The target is an AltA1 domain containing protein from Pyrenophora.

Target sequence: MRFITLAALFGAAAMAQPAREDPTEKLFISNYAISTTPNAFPTMSFRISAKNATHLVCATGKYQYQDLMMNSFECPFPDGSSKYRFNVARSNTERSGYKFSLAHELAPGFGVSAINVTIPTVCAAARPGYVTCVQNGPYVGKMTTLG

Starting design, a 69-residue minibinder: EITYYFRDVNGNRRPLPEPFRDPALEDLDPPEGDIYVSVSAASPDGAIDLEAARAVVRAVIDEVRAERQ

This is the structural model for those sequences.
Amino acid sequence: MRFITLAALFGAAAMAQPAREDPTEKLFISNYAISTTPNAFPTMSFRISAKNATHLVCATGKYQYQDLMMNSFECPFPDGSSKYRFNVARSNTERSGYKFSLAHELAPGFGVSAINVTIPTVCAAARPGYVTCVQNGPYVGKMTTLG
Amino acid sequence: EITYYFRDVNGNRRPLPEPFRDPALEDLDPPEGDIYVSVSAASPDGAIDLEAARAVVRAVIDEVRAERQ
Repeated sequence: MRFITLAALFGAAAMAQPAREDPTEKLFISNYAISTTPNAFPTMSFRISAKNATHLVCATGKYQYQDLMMNSFECPFPDGSSKYRFNVARSNTERSGYKFSLAHELAPGFGVSAINVTIPTVCAAARPGYVTCVQNGPYVGKMTTLG
Repeated sequence: EITYYFRDVNGNRRPLPEPFRDPALEDLDPPEGDIYVSVSAASPDGAIDLEAARAVVRAVIDEVRAERQ
């Protein structure tokens, strides 16, 4: 009799919740650009592709988060909802460009997946303090759930 | 005049390597007057994506043209 095997197969399929045992989320960043000027917050933009996003636009400026979080921004979906956001940090050396952190707010009770990012860039400047940089090659990262 | 050079991680000027010189960088229509455009890569491996280099040089030249109007 092999019907117990069939029930075990359906039970195994139901027990096969394999996506939930992987604590990581692959991240692709494309079209990264940043412009800096003296005395102004940098203009930064990029697109992300990840578990719940395809070429999602992230940019500084419009969706600046509250006065106390002047360096934090949302990456809204086209419908206006947002599950991704980023926080711009200045690196300890200006030559490495601006570091940022990216966060994916998971479903309620499942926490936040996050990564600290430094994008390889190529930069040009025609005068002091005015620097424009774009992405230099592909970027692949791995976001992890914060405990 | 526009001068193109690569600035390495130590800040030293270096010409763009001859085998990787992109004709598109040479075809840019520079603005009038003396302008020095430095190009640098902030990459651990030191590799340069020439399409990215062209794009950033073009952006800087366009910014200078807009400023001079």

All structures and effects on binding described here come from computation, not experiment.

Round 1 changes binder alanine 47 to valine, alanine 52 to glutamate and valine 64 to glycine, and is predicted to impair binding. Originally, the loop backbone at Ala47 hydrogen-bonds to target Asn136, while helix residues Ala52 and Val64 only graze the target. The variant cannot be placed reliably. Glycine may weaken the helix, but the three effects are inseparable.

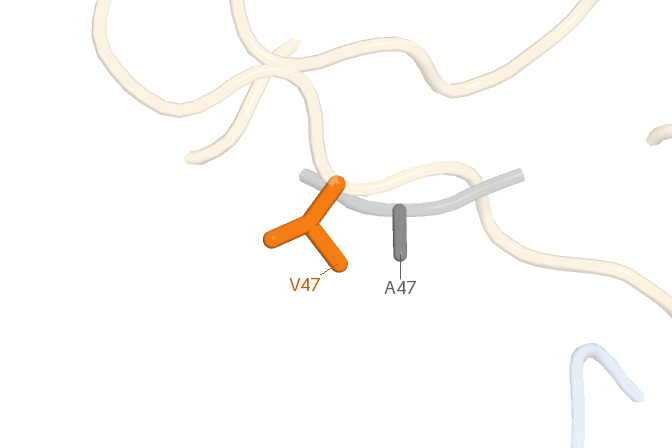
Alanine 47 to valine on the earlier pose, with the old side chain gray, the new orange, and no target residue (blue in close-ups) near enough to draw. The close-ups each come from a single predicted structure, whose polar contacts are dashed; a bond that most other predictions lack is treated as absent in the text.

Round 2, serine 43 to aspartate, gives a poorer predicted binder. This loop serine lies just within reach of target Thr121 and Asn136, and the aspartate variant has no dependable docking position. Such slight contacts do not explain the result.

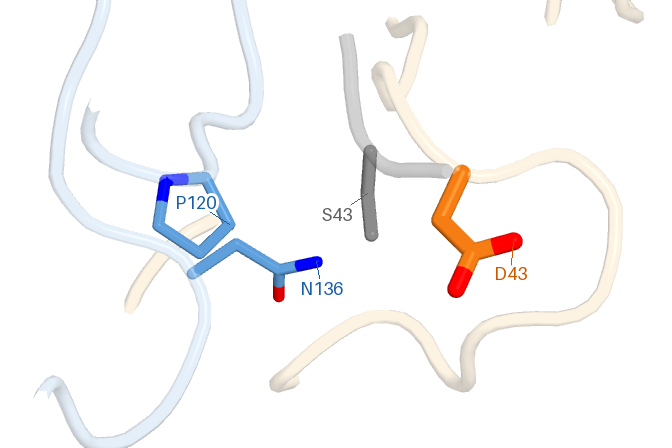
Serine 43 to aspartate, with target Pro120 and Asn136.

Round 3 combines valine 9 to arginine, glycine 11 to threonine, isoleucine 48 to leucine and alanine 52 to phenylalanine. The predicted effect is negative. Binder Val9 and Gly11 have no persistent target contact, Ile48 skims target Asn136, and Ala52 borders target Val122, Val134 and Gln135. The variant's placement is uncertain, possibly because phenylalanine crowds that space.

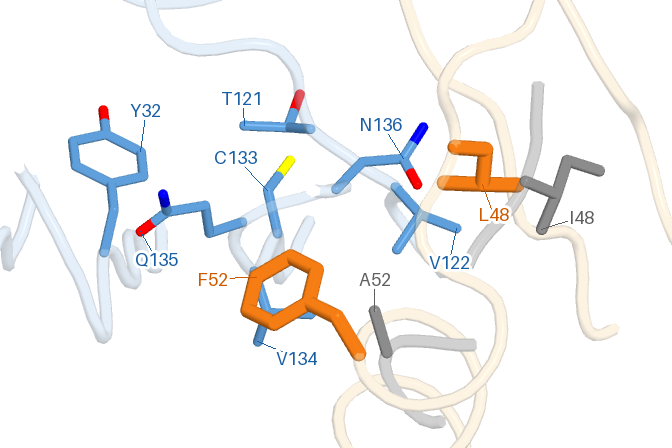
Alanine 52 to phenylalanine and isoleucine 48 to leucine on the earlier pose, with target residues including Val122, Val134 and Asn136.

In round 4, valine 56 to glutamate is computed to be unfavorable. From the binder's helix, Val56 rests against target Cys123, Ala124, Thr132, Cys133 and Val134. No credible complex emerges with glutamate, probably because burying a charge against this largely nonpolar patch is costly.

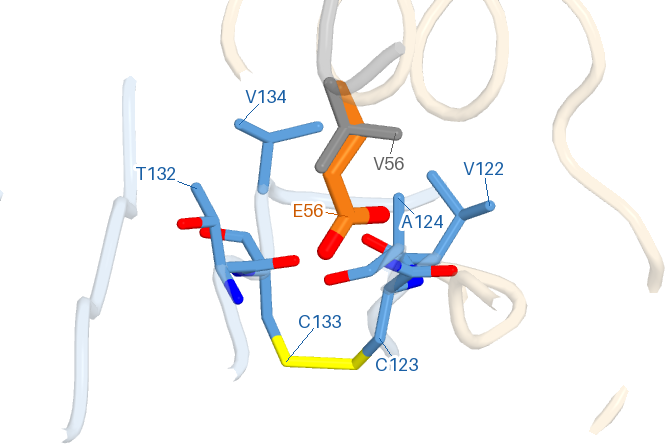
Valine 56 to glutamate on the earlier pose, with target Val122 to Ala124 and Thr132 to Val134.

Round 5 introduces alanine 41 to leucine, aspartate 49 to serine and glutamate 67 to serine, yielding a poorer predicted binder with no settled pose. Strand residue Ala41 sits near target Thr121 and Val122, the Asp49 backbone hydrogen-bonds to target Asn136, and Glu67 forms a salt bridge with target Arg127. Removing that charge pair or enlarging residue 41 could each contribute.

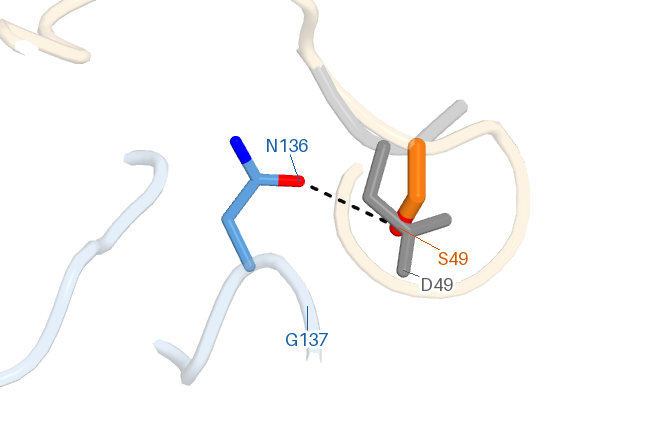
Aspartate 49 to serine, with target Asn136 and Gly137.

Round 6 changes aspartate 29 to alanine, tyrosine 36 to aspartate, serine 38 to valine and alanine 41 to leucine, and the predicted effect is negative. Of these binder residues, only Ser38 makes a firm contact, pairing backbones with target Ala125. The variant is not docked with confidence, and no single mutation can be blamed.

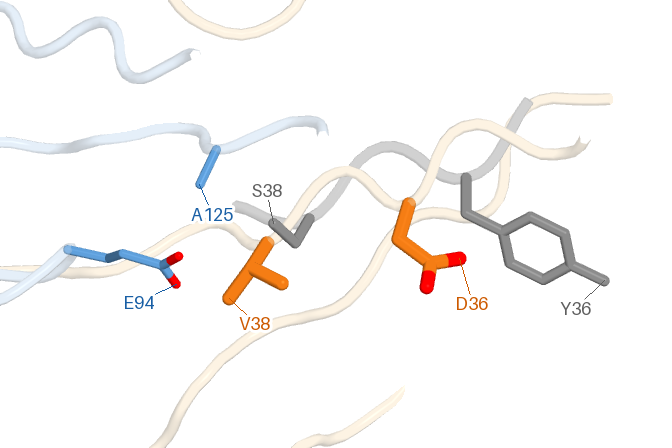
Serine 38 to valine and tyrosine 36 to aspartate, with target Glu94 and Ala125.

Round 7, with valine 9 to threonine, alanine 47 to glutamine, alanine 53 to valine and glutamate 67 to lysine, is predicted to impair binding. Its binding mode is unresolved. Lysine puts a positive charge where binder Glu67 pairs with target Arg127, so repulsion is plausible, though untested alone. The starting sequence remains the working design.

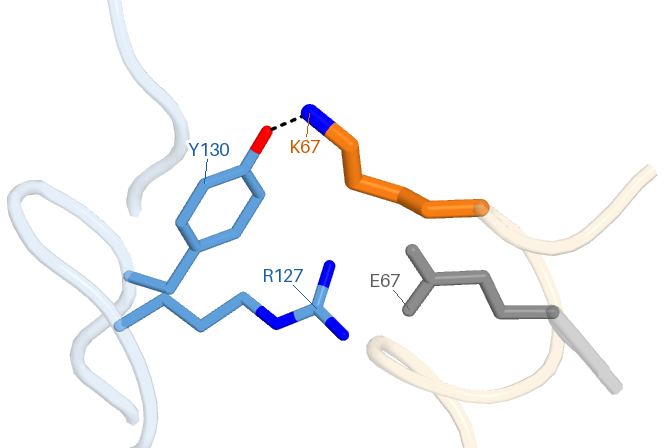
Glutamate 67 to lysine, with target Arg127 and Tyr130.

Round 8, serine 38 to glutamate, produces a far better predicted binder and becomes the working design. This strand position keeps its backbone hydrogen bond to target Ala125. The new contacts arise in the binder's helix: Glu63 forms a salt bridge with target Arg127, and Val64 and Glu67 lie against the same arginine. Added negative charge may suit this arginine-bearing surface, but the contacts at residue 38 itself do not account for the gain.

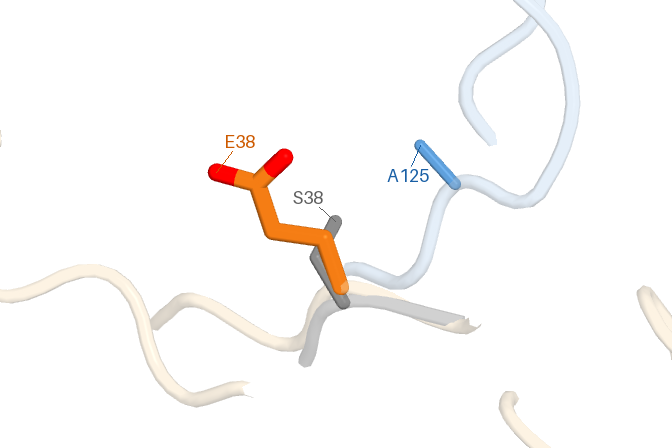
Serine 38 to glutamate, with target Ala125.

Round 9 makes valine 37 to isoleucine, valine 39 to leucine and alanine 42 to serine, which together are predicted to improve binding. Ile37 stays peripheral, while Leu39 packs against target Ala124, which valine only brushes. Ser42 retains the backbone pairing with target Thr121, adds a side-chain hydrogen bond to that residue's backbone, and reaches target Asn136 through its own backbone. Binder Ile35 and Pro44 gain packing with target Ala126 and Pro120, respectively, although Val64 leaves target Arg127 and binder Arg7 approaches the like-charged target Arg95. Closer fit along the strand may outweigh these costs. All three mutations are kept.

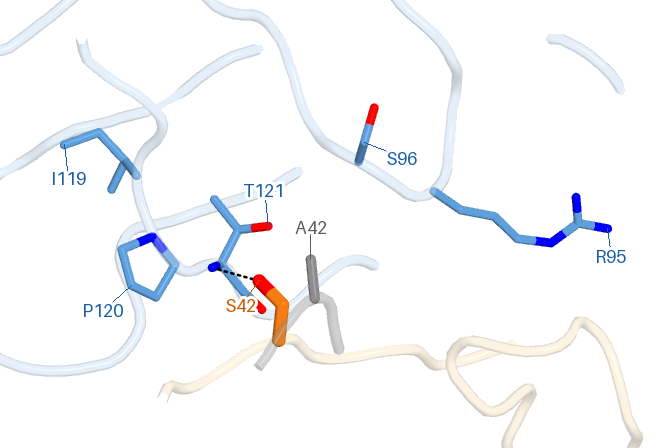
Alanine 42 to serine, with target residues including Arg95, Pro120 and Thr121.

In round 10, tyrosine 36 to aspartate leaves predicted binding essentially unchanged. Either strand residue makes only glancing contact with target Ala125 and Ala126, suggesting the ring contributes little. The working design keeps tyrosine.

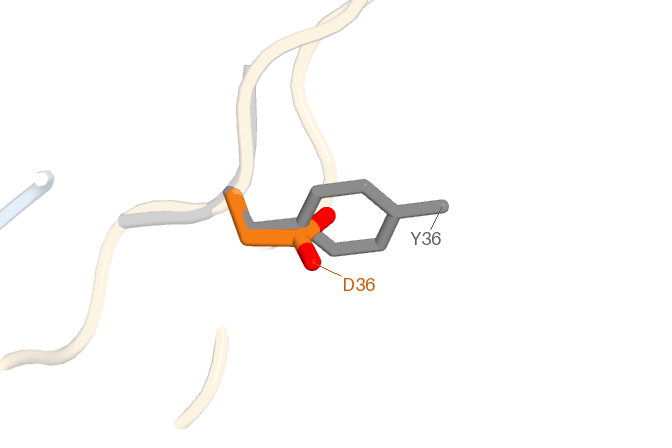
Tyrosine 36 to aspartate, with no target residue near enough to draw.

Round 11 combines arginine 14 to valine, alanine 47 to proline, isoleucine 48 to leucine and alanine 55 to glutamate, and is computed to be favorable. Residue 14 stays off the interface, Leu48 remains marginal, and Pro47 preserves the backbone hydrogen bond to target Asn136. In the helix, Glu55 reaches target Val134, which alanine does not. Binder Ala41 and Pro44 lose packing, and Ser42 loses its bond to Asn136. The new helix contact or a stiffer loop may compensate, and all four mutations enter the working design.

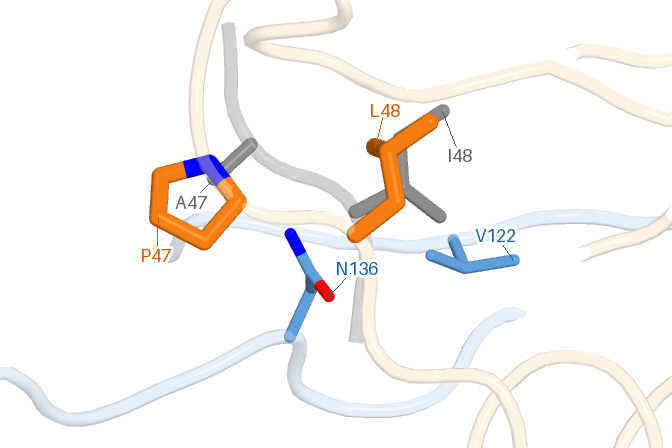
Alanine 47 to proline and isoleucine 48 to leucine, with target Val122 and Asn136.

Round 12 changes leucine 48 to alanine, aspartate 49 to asparagine, glutamate 55 to phenylalanine and glutamate 63 to tyrosine. The result is a poorer predicted binder. Ala48 stays marginal, Phe55 still meets target Val134, and Asn49 contacts target Val122 and hydrogen-bonds to Asn136. Tyr63 lies against target Thr37 and Tyr130 but forfeits the salt bridge with Arg127, and binder Pro47 loses its hydrogen bond. The added packing apparently does not repay these polar losses, and the set is dropped.

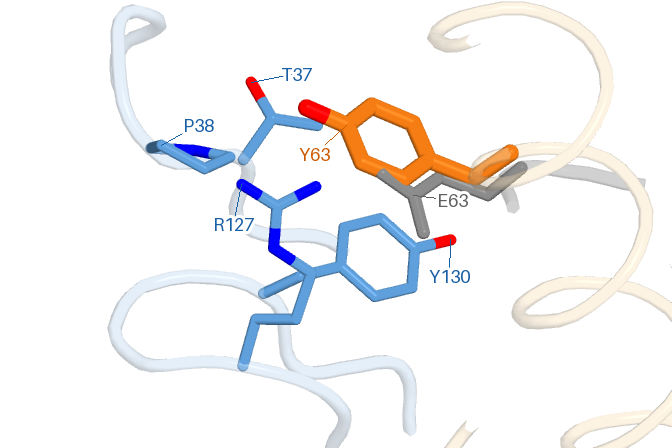
Glutamate 63 to tyrosine, with target Thr37, Pro38, Arg127 and Tyr130.

In round 13, alanine 41 to leucine alone has a strongly negative predicted effect. Alanine lightly contacts target Thr121 and Val122, whereas the leucine variant has no reliable placement. Because its neighbors Ser40 and Ser42 pair with the target backbone, extra bulk here may disturb the strand's alignment.

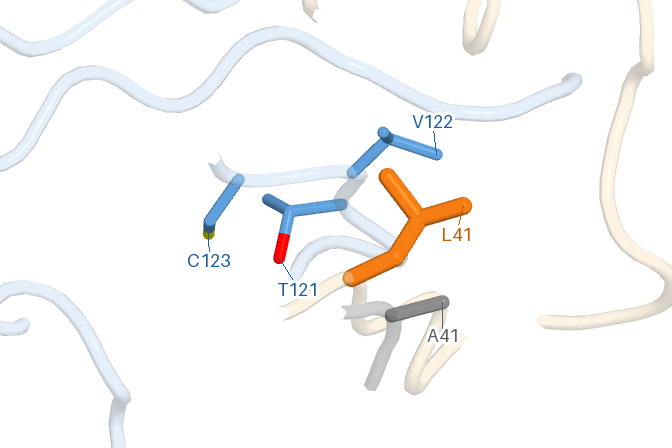
Alanine 41 to leucine on the earlier pose, with target Thr121, Val122 and Cys123.

Round 14 joins isoleucine 35 to leucine, alanine 41 to leucine and alanine 59 to leucine, and is predicted to impair binding greatly. Here a complex is modelled, with Leu41 against target Val122 and Leu59, like the alanine it replaces, against target Thr132. However, residue 35 loses target Ala126, and binder Ala52 loses Val122. Leu41 can thus be accommodated, but perhaps only by displacing other contacts.

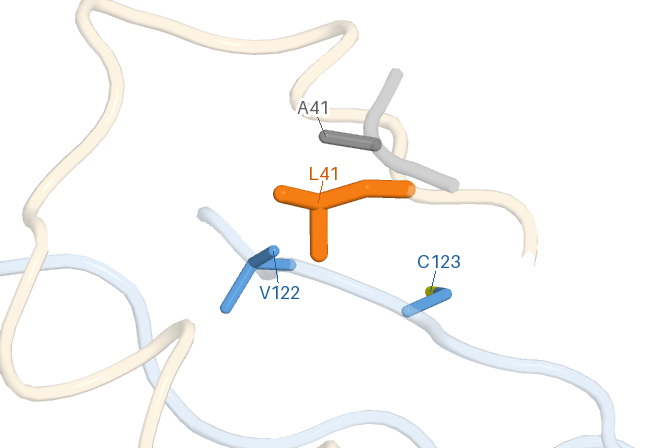
Alanine 41 to leucine, with the old binder laid onto the new pose, beside target Val122 and Cys123.

Round 15 introduces alanine 41 to phenylalanine, proline 47 to threonine, valine 56 to tryptophan and alanine 59 to leucine, giving a much poorer predicted binder. Binder Val56 nestles against both contacted target strands, with Ala59 nearby on target Thr132. The variant's position is indeterminate, consistent with overfilling a close-fitting interface, though the individual effects are unknown.

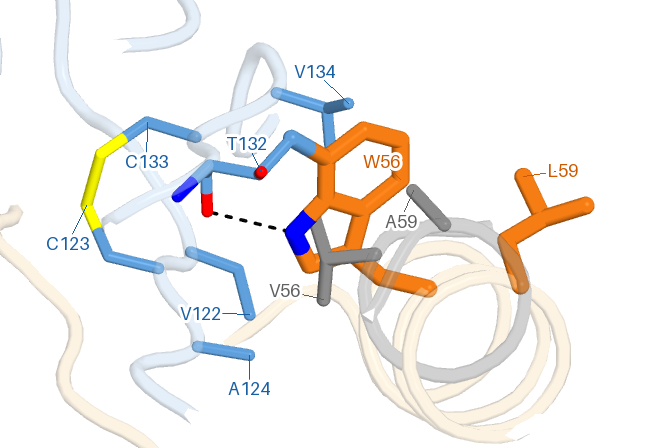
Valine 56 to tryptophan and alanine 59 to leucine, with target Val122 to Ala124 and Thr132 to Val134.

In round 16, leucine 39 to tyrosine is computed to be highly unfavorable. The contact between this strand leucine and target Ala124 gives way to an uncertain pose. A rigid, hydroxyl-bearing ring probably fits poorly where aliphatic side chains are accepted.

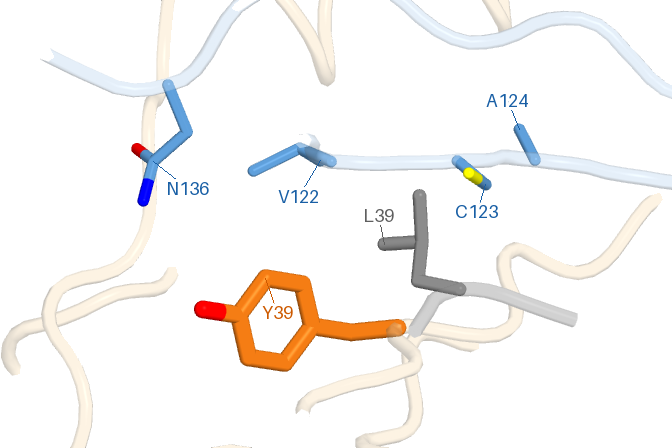
Leucine 39 to tyrosine on the earlier pose, with target Val122, Cys123, Ala124 and Asn136.

The best design overall comes from round 11 and carries the mutations of rounds 8, 9 and 11. It is a far better predicted binder than the start, with a confidently modelled interface in which Glu38 also forms a salt bridge with target Arg95.

Final sequence: EITYYFRDVNGNRVPLPEPFRDPALEDLDPPEGDIYIELSASSPDGPLDLEAAREVVRAVIDEVRAERQ

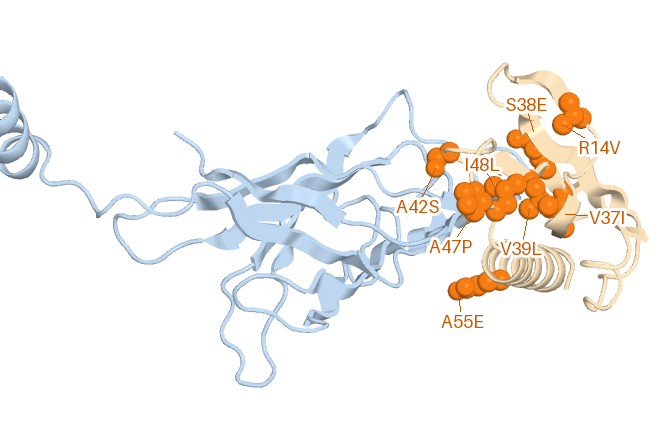
The final complex, with the target pale blue, the binder pale orange, and side chains that differ from the start as orange spheres.

For this target, the predictions favor a binder strand whose residues 38, 40 and 42 pair with the backbone of target Ala125, Cys123 and Thr121. Glutamate at 38 has the clearest individual support, while leucine at 39 and serine at 42 belong to a favorable combination. On the helix, compact nonpolar residues at 52, 56, 59 and 60 cover the target's two strands, glutamate at 55 reaches target Val134, and glutamates at 63 and 67 complement target Arg127. The loop backbone at binder positions 47 and 49 holds target Asn136. The predictions argue against leucine in place of the small Ala41, tyrosine at 39, glutamate at 56 and aspartate at 43. Less certainly, since these changes occur only in combinations, they disfavor large rings at 41, 52 and 56 and removal of the acidic partners of Arg127.